The target was a bacterial four helix bundle protein with the sequence: MEYSKLEVWIEARKLVNLLYDSSKLFPKEELFGLTNQMRRAAISIPSNIAEGCGRQTSKDTIHFLHISRGSLYELETQFYLALDQKYIDENTFNIVLAQIQTCKKLLNGFINYYKKLI

The starting binder was a nanobody (VHH) of 124 residues: EVQLLESGGGEVQPGGSLRLSCAASGFTLGGSLMSWYRQAPGKQREWVSYITQSGSTNYAESVKGRFTISRDNAKNTLYLQMSSLRAEDTAVYYCAKPEYKLDSSGTPYPTTVWGQGTLVTVKP

Co-folded model of the target and the binder:
């Protein structure tokens, strides 16, 4: 399956770009702390979608999509923590949160599609 | 000092087109997340579009396919190309960016820098 044409992968890629931009303003003290953790979680989302698309069985595909969804929840949590620390303004927070919600909907739909195949 | 100045608003017939400009000073526009927002009379300000440093863009569902955000880094200017305009697009349009300021204790806090806005009126 050509993963680069999947809406879920495209929107996850946009989320990574958005996350990098929003976290660039975080305090330098967080570079190897919260900033690093959030960027790793963000990258994992489209990476595990693509990995799942390279697998031979629907069960293997679902396994990687669940890892991707776990990373999406991890990122969402960390983003609320960044708001609590006042690292991000409310307007940028709302933009990123909306993109996270879009990725959640698309990823859940993709997982459900594969669950019906097994 | 970081400043944003919108222009290009005006009156237009339904189905018409306009291009809004946002001139930036005090920072390098291409190094920042830049956004367009709009506020219709009596309504809350709503997000319209963004462009990231890398050039990744996204749009509110209500404007997808009709609006295009872009920038000219040499002119330090953000644009919003609007087409197929509808009455519900009537609003004051603002460009915005995130910024850090220092409070009286020297503690950084995040804020949003807004332009003054430019009025777009789509006739009924």
């Amino acid at each position: 399956m050509e993963y680069s044409k999947l809406e879920v992968w495209i929107e996850a890629r946009k989320l990574v770009n958005l996350l990098y931009d929003s976290s660039k303003l975080f305090p330098k003290e967080e570079l190897f702390g919260l900033t690093n953790q959030m960027r790793r979680a963000a990258i994992s989302i489209p990476s595990n979608i693509a990995e799942g698309c390279g697998r031979q069985t629907s069960k293997d595909t679902i396994h990687f999509l669940h890892i991707s969804r776990g990373s999406l929840y991890e990122l969402e949590t960390q983003f609320y923590l960044a708001l609590d620390q006042k690292y991000i303004d409310e307007n940028t927070f709302n933009i990123v949160l909306a993109q996270i919600q879009t990725c959640k909907k698309l990823l859940n739909g993709f997982i459900n599609y594969y669950k019906k195949l097994i | 000092e970081v400043q944003l100045l919108e222009s290009g608003g005006g009156e237009v017939q339904p189905g018409g087109s306009l291009r809004l400009s946002c001139a930036a000073s005090g920072f390098t526009l291409g190094g920042s997340l830049m956004s367009w927002y709009r506020q219709a009379p009596g309504k809350q300000r709503e997000w319209v579009s963004y462009i990231t440093q890398s050039g990744s863009t996204n749009y509110a569902e209500s404007v997808k396919g009709r609006f295009t955000i872009s920038r000219d880094n040499a002119k330090n200017t953000l644009y919003l190309q609007m087409s197929s305009l509808r009455a519900e697009d009537t609003a004051v349009y603002y460009c915005a960016k995130p910024e850090y300021k220092l409070d009286s204790s020297g503690t950084p806090y995040p804020t949003t820098v807004w332009g003054q806005g430019t009025l777009v009126t789509v006739k009924p």

The site combined a helical stretch of the target, including K14, N17, L18, D21, K24 and L25, with the loop from K86 to D89 and the helical residues N91, I95 and Q99. The binder's CDR1 and CDR2 gathered around target L18, while CDR3 reached target L25 and the loop. Numbering runs sequentially along each chain and follows no antibody scheme. Every structure and binding outcome described here was computed, and none was measured.

The binder carrying T52H was predicted to fall far short of the starting design, the initial running best. In CDR2, the small T52 had rested against target L18 and D21. The variant could not be placed reliably on the target, so crowding by the larger histidine ring is only a plausible explanation.

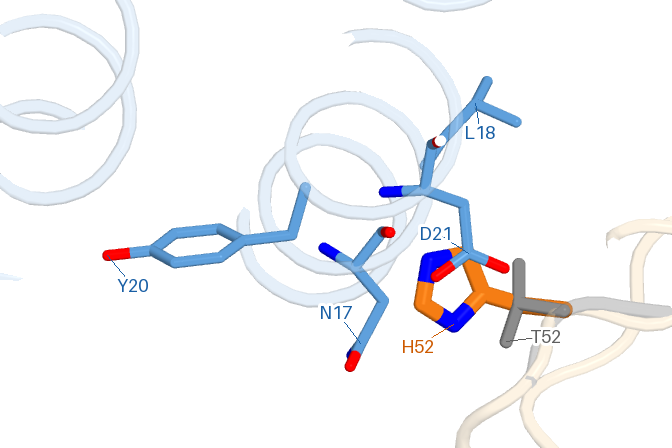
T52H laid onto the earlier design's pose near target N17, L18, Y20 and D21, with the old side chain gray, the new one orange and target residues blue. Dashes in these pictures mark polar contacts in a single prediction; the description keeps to bonds found in a majority of the models.

The variant with P98R and Y109H, both in CDR3, bound far less strongly than the running best in the predictions. P98 had packed against target L25, whereas Y109 had no consistent partner. This makes the proline replacement the likelier cause, but no dependable binding geometry emerged to confirm it.

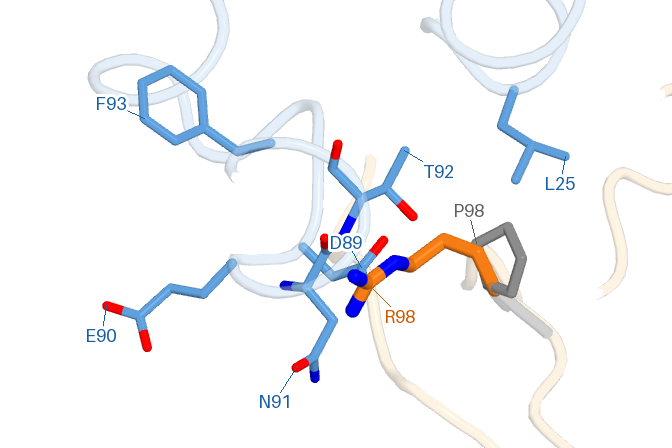
P98R superimposed on the earlier pose, near target L25, D89 and T92.

As for T52N with T112K, the binder ended up with far worse predicted binding. T52 had lain against target L18 and D21, and T112 in CDR3 had hydrogen-bonded to target D89 and N91. A long lysine may be unable to reproduce those short-range bonds, although the variant's placement was too uncertain to tell.

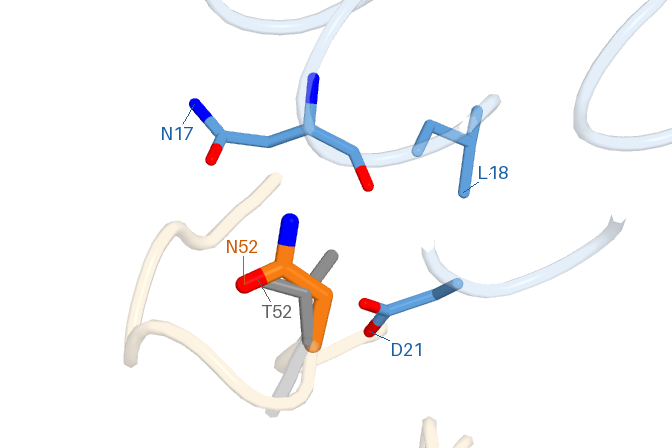
T52N overlaid on the earlier pose beside target N17, L18 and D21.

The S32N and L102T variant showed improved predicted binding and became the running best. In CDR1, N32 grazed target D21, where serine had made no steady contact, and the neighbouring binder residue L33 gained packing against the same aspartate. Position 102 in CDR3 had no regular partner before or after. A subtle settling of CDR1 could explain the gain, but neither edit was tested alone.

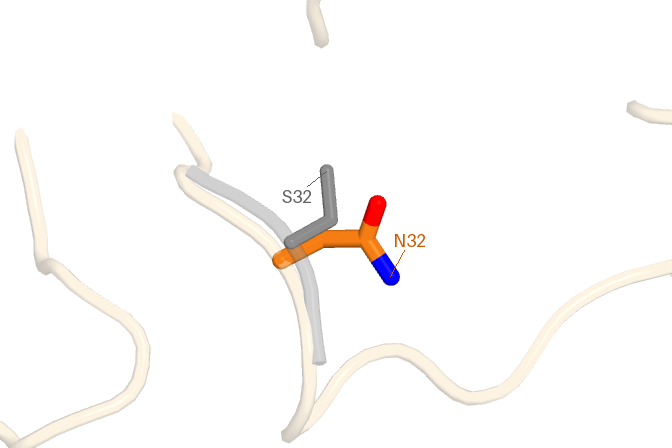
S32N in close-up, with no target residue near enough to be drawn.

Following Y50V and T112N, the binder was predicted to bind far more weakly. Y50 in CDR2 had spanned target L18 and I95, a hydrophobic pair that valine is probably too short to bridge. The bonds from T112 to target D89 and N91 were also at stake, and without a trustworthy pose the two effects could not be separated.

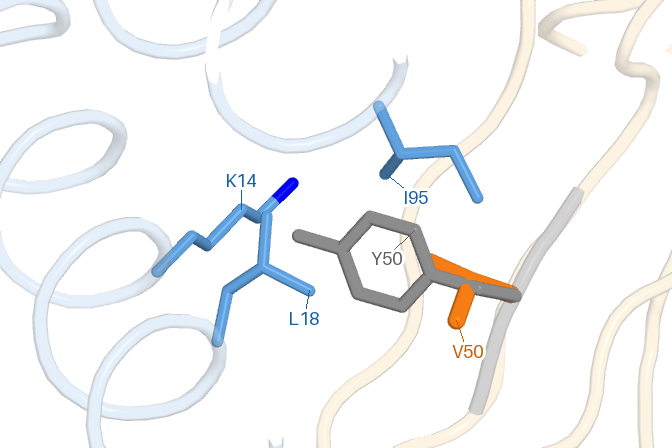
Y50V placed on the earlier pose, with target K14, L18 and I95.

L33Q with Y100F greatly weakened computed binding. L33 had packed against target L18 and D21, while Y100 in CDR3 had touched target L25 and Y87 and hydrogen-bonded to the latter's backbone. Glutamine introduced polarity at a largely hydrophobic contact, and phenylalanine lacked the tyrosine hydroxyl. Either could have mattered, as the new contacts could not be determined.

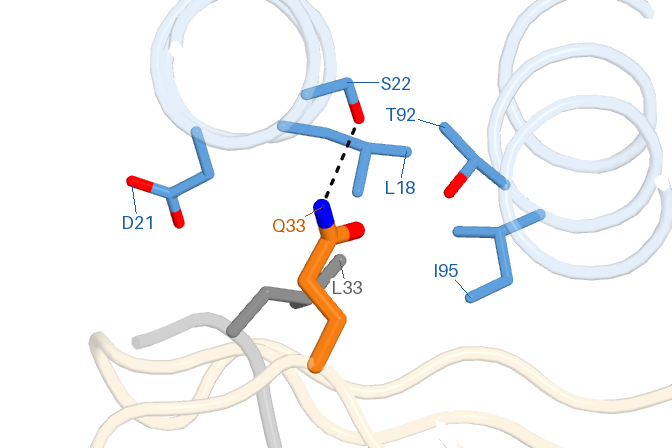
L33Q among target L18, D21, S22, T92 and I95.

The binder carrying Q53S was predicted to outperform the running best, and replaced it. Serine at this CDR2 position kept the backbone hydrogen bond to target D21 and the side-chain bonds to target D21 and K24, giving up only glutamine's packing on the aspartate. The shorter side chain may have made the same bonds at a smaller cost in lost flexibility.

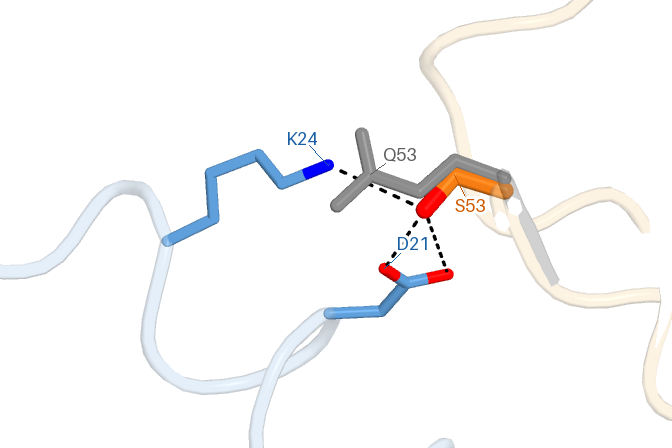
Q53S beside target D21 and K24.

The variant combining N32H and S53N was modelled as binding far less strongly than the running best. N53 retained the backbone bond to target D21 but lost the side-chain bonds to target D21 and K24, and H32 no longer brushed the aspartate. Packing of binder L33 on target D21 and of binder T52 on target N17 also disappeared, suggesting a disturbance across both loops.

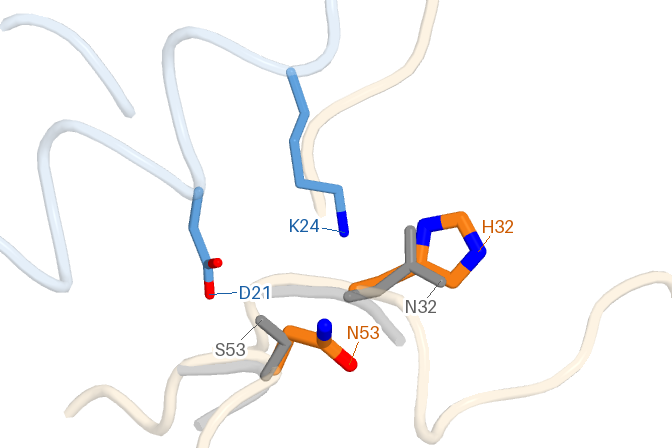
S53N and N32H with target D21 and K24.

As for L33R with P98Q, predicted binding ended up far worse. L33 had sat against target L18 and D21, while P98 only skimmed target D89 and T92. No reliable complex was obtained, but burying a long, charged arginine beside the target's leucine would probably be costly, even with an aspartate nearby.

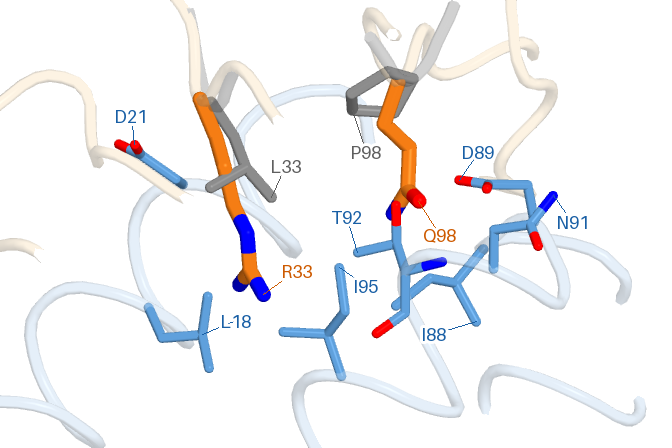
L33R and P98Q laid onto the earlier pose, near target L18, D21, D89 and T92.

The T57W and N58W variant showed reduced predicted binding. In CDR2, W57 formed a backbone hydrogen bond to target K14, which threonine had scarcely touched. W58 kept a hydrogen bond to target Q99 and added packing on target K14, L18 and Q99. However, binder T52 and S56 stopped packing on target N17, although S56 gained a hydrogen bond to it. The bulky rings may have shifted the loop at a cost exceeding their gains.

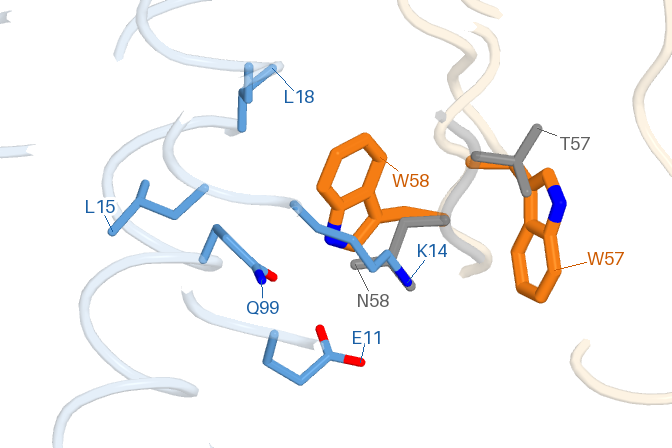
N58W and T57W near target E11, K14, L18 and Q99.

Following L33N and Y100Q, the binder was expected to bind far more weakly. N33 still met target D21 but no longer reached target L18. Q100 stayed against target L25 and bonded to its backbone, while losing target Y87. The lost leucine-to-leucine contact is a plausible cause, consistent with the earlier replacements of L33.

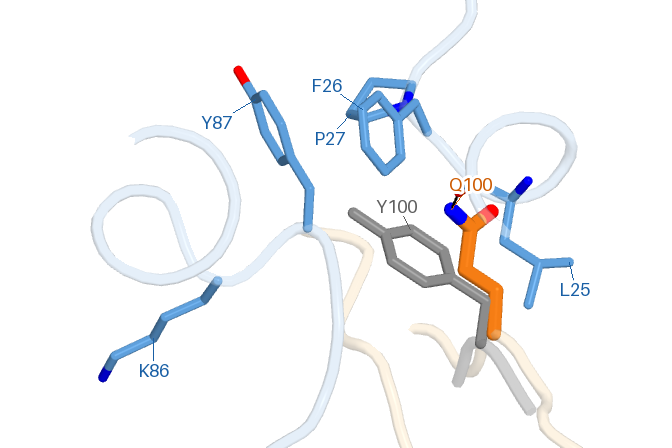
Y100Q with target L25, F26, P27, K86 and Y87.

S56T left predicted binding about unchanged and was not carried forward. Serine at this CDR2 position had packed on target N17, whereas threonine hydrogen-bonded to it and leaned on target K14. Binder T52 meanwhile lost its contact with target N17, so gains and losses may have cancelled.

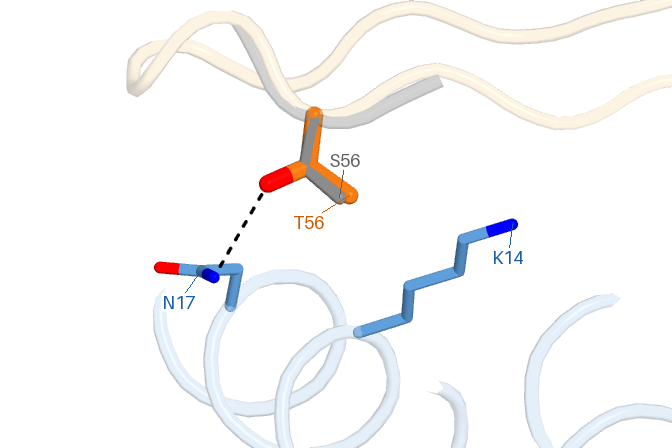
S56T beside target K14 and N17.

The binder carrying P98R and T111Y greatly underperformed the running best in the predictions. Where proline had lightly touched target D89 and T92, arginine bonded to the backbone of target D21 and S22 and packed against target S22, L25 and D89. Position 111 in CDR3 remained marginal to target D89. These contacts do not explain the loss, though removing a rigid proline may have loosened CDR3.

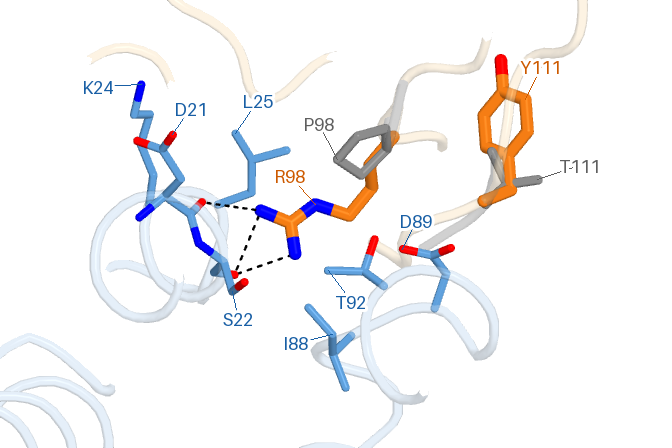
P98R and T111Y near target D21, S22, L25 and D89.

The variant with S56G and Y100R was computed to bind about as strongly as the running best, which was retained. G56 gave up the contact with target N17, and R100 exchanged target L25 and Y87 for target P27. Unless the edits compensated for each other, neither original side chain was essential.

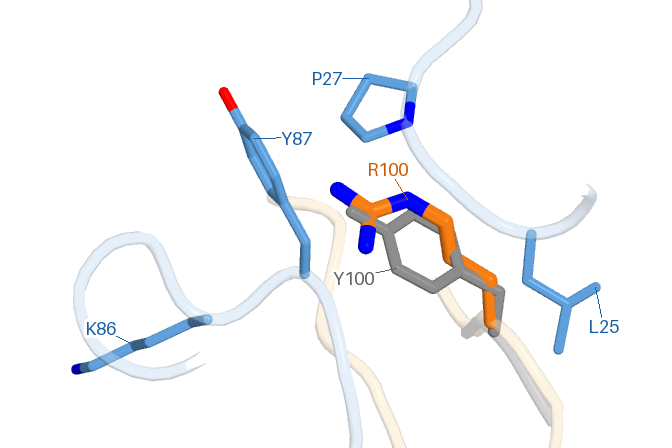
Y100R with target L25, P27, K86 and Y87.

As for S56W with Y100T, the binder ended up with better predicted binding and became the running best. Serine had met only target N17, but tryptophan lay across target I10, R13, K14 and N17. T100 lost target Y87 and kept only a faint contact with target L25. The broad indole, well suited to covering isoleucine and the aliphatic stems of arginine and lysine, may have outweighed that loss, although the edits were not separated.

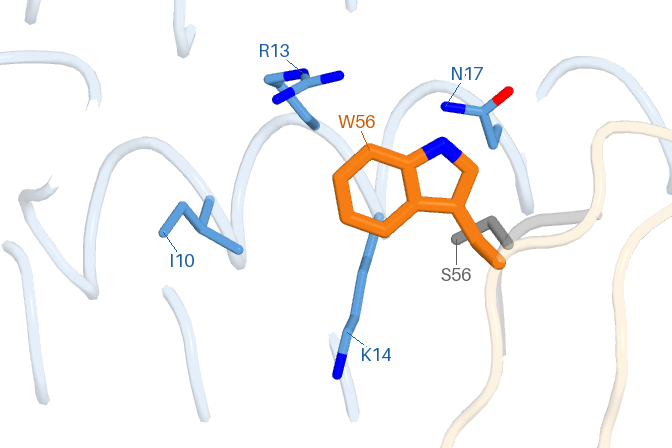
S56W beside target I10, R13, K14 and N17.

The T52N and T111H variant showed greatly reduced predicted binding. N52 bonded to and packed against target D21 but abandoned threonine's contacts with target N17 and L18, and binder L33 lost its hold on the aspartate. H111, like threonine before it, hardly reached target D89. The new hydrogen bond thus seemed a poor substitute for threonine's compact fit.

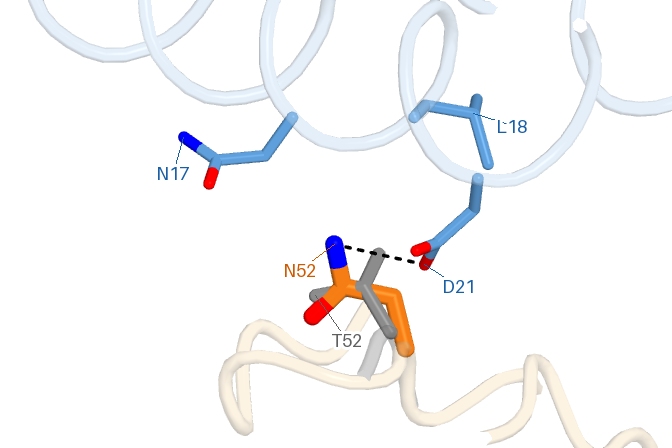
T52N with target N17, L18 and D21.

Following N58D and P98R, the binder bound more weakly in the predictions. D58 traded the hydrogen bond to target Q99 for a salt bridge with target K14, but lay close to the like-charged target E11, which may have offset the attraction. R98 kept proline's contact with target L25, added target T92, and again bonded to the backbone of target D21 and S22. Either edit could have contributed to the decline.

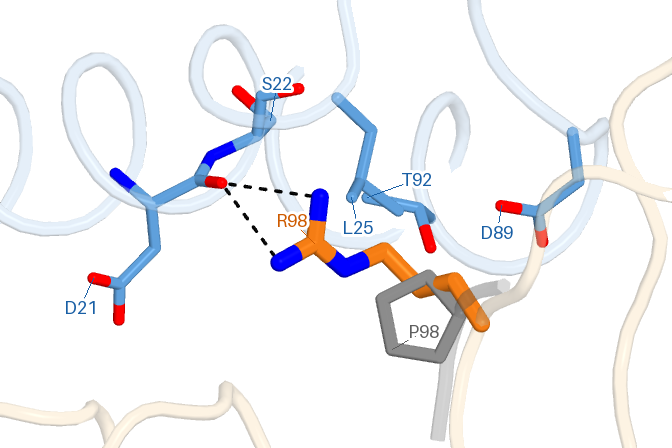
P98R among target D21, S22, L25, D89 and T92.

G31D with Y50F left computed binding essentially unchanged, and the running best stood. In CDR1, D31 preserved glycine's backbone hydrogen bond to target K24, and F50 covered target L18 and I95 as tyrosine had. The ring at position 50 therefore appeared to matter more than its hydroxyl.

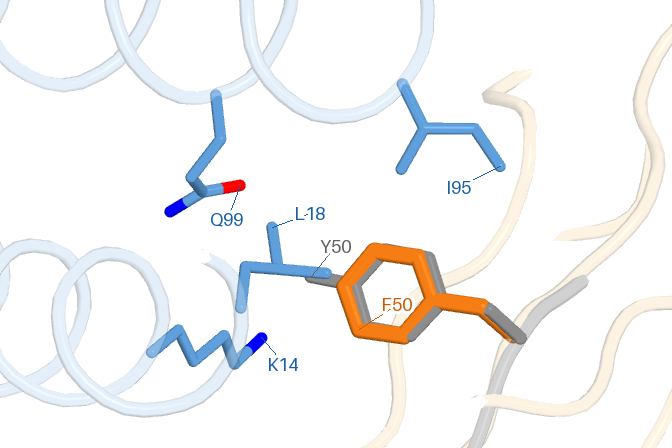
Y50F near target K14, L18, I95 and Q99.

The best design overall carried S32N, Q53S, S56W, Y100T and L102T, and was predicted to bind far better than the start, with a confidently modelled interface. Its sequence was: EVQLLESGGGEVQPGGSLRLSCAASGFTLGGNLMSWYRQAPGKQREWVSYITSSGWTNYAESVKGRFTISRDNAKNTLYLQMSSLRAEDTAVYYCAKPETKTDSSGTPYPTTVWGQGTLVTVKP

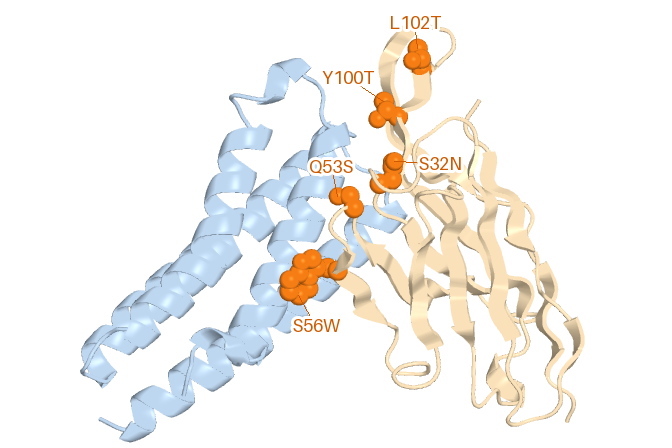
The whole final complex, with the target pale blue, the binder pale orange and the side chains that differ from the start as orange spheres.

Taken together, the predictions favored a binder that covered target L18 and I95 with hydrophobic side chains: leucine at position 33 and an aromatic ring at 50, supported by framework W47. Around this centre they favored a compact threonine at 52, a short hydrogen-bonding serine at 53 facing target D21, a broad tryptophan at 56 along the target helix from I10 to N17, and a neutral asparagine at 58 facing target Q99. In CDR3, the best design kept P98 against target L25, P110 on the target loop and T112 bonded to target D89 and N91, while position 100 tolerated quite different side chains.

The predictions disfavored histidine at binder position 52. On the less certain evidence of paired edits, they also disfavored polar or charged residues at 33, valine at 50, asparagine at 52 or 53, adjacent tryptophans at 57 and 58, an acid near target E11, and replacement of binder P98 or T112. Extra contacts alone did not ensure better predicted binding, and the favored designs all preserved the close fit of CDR1 and CDR2 around target L18 and D21.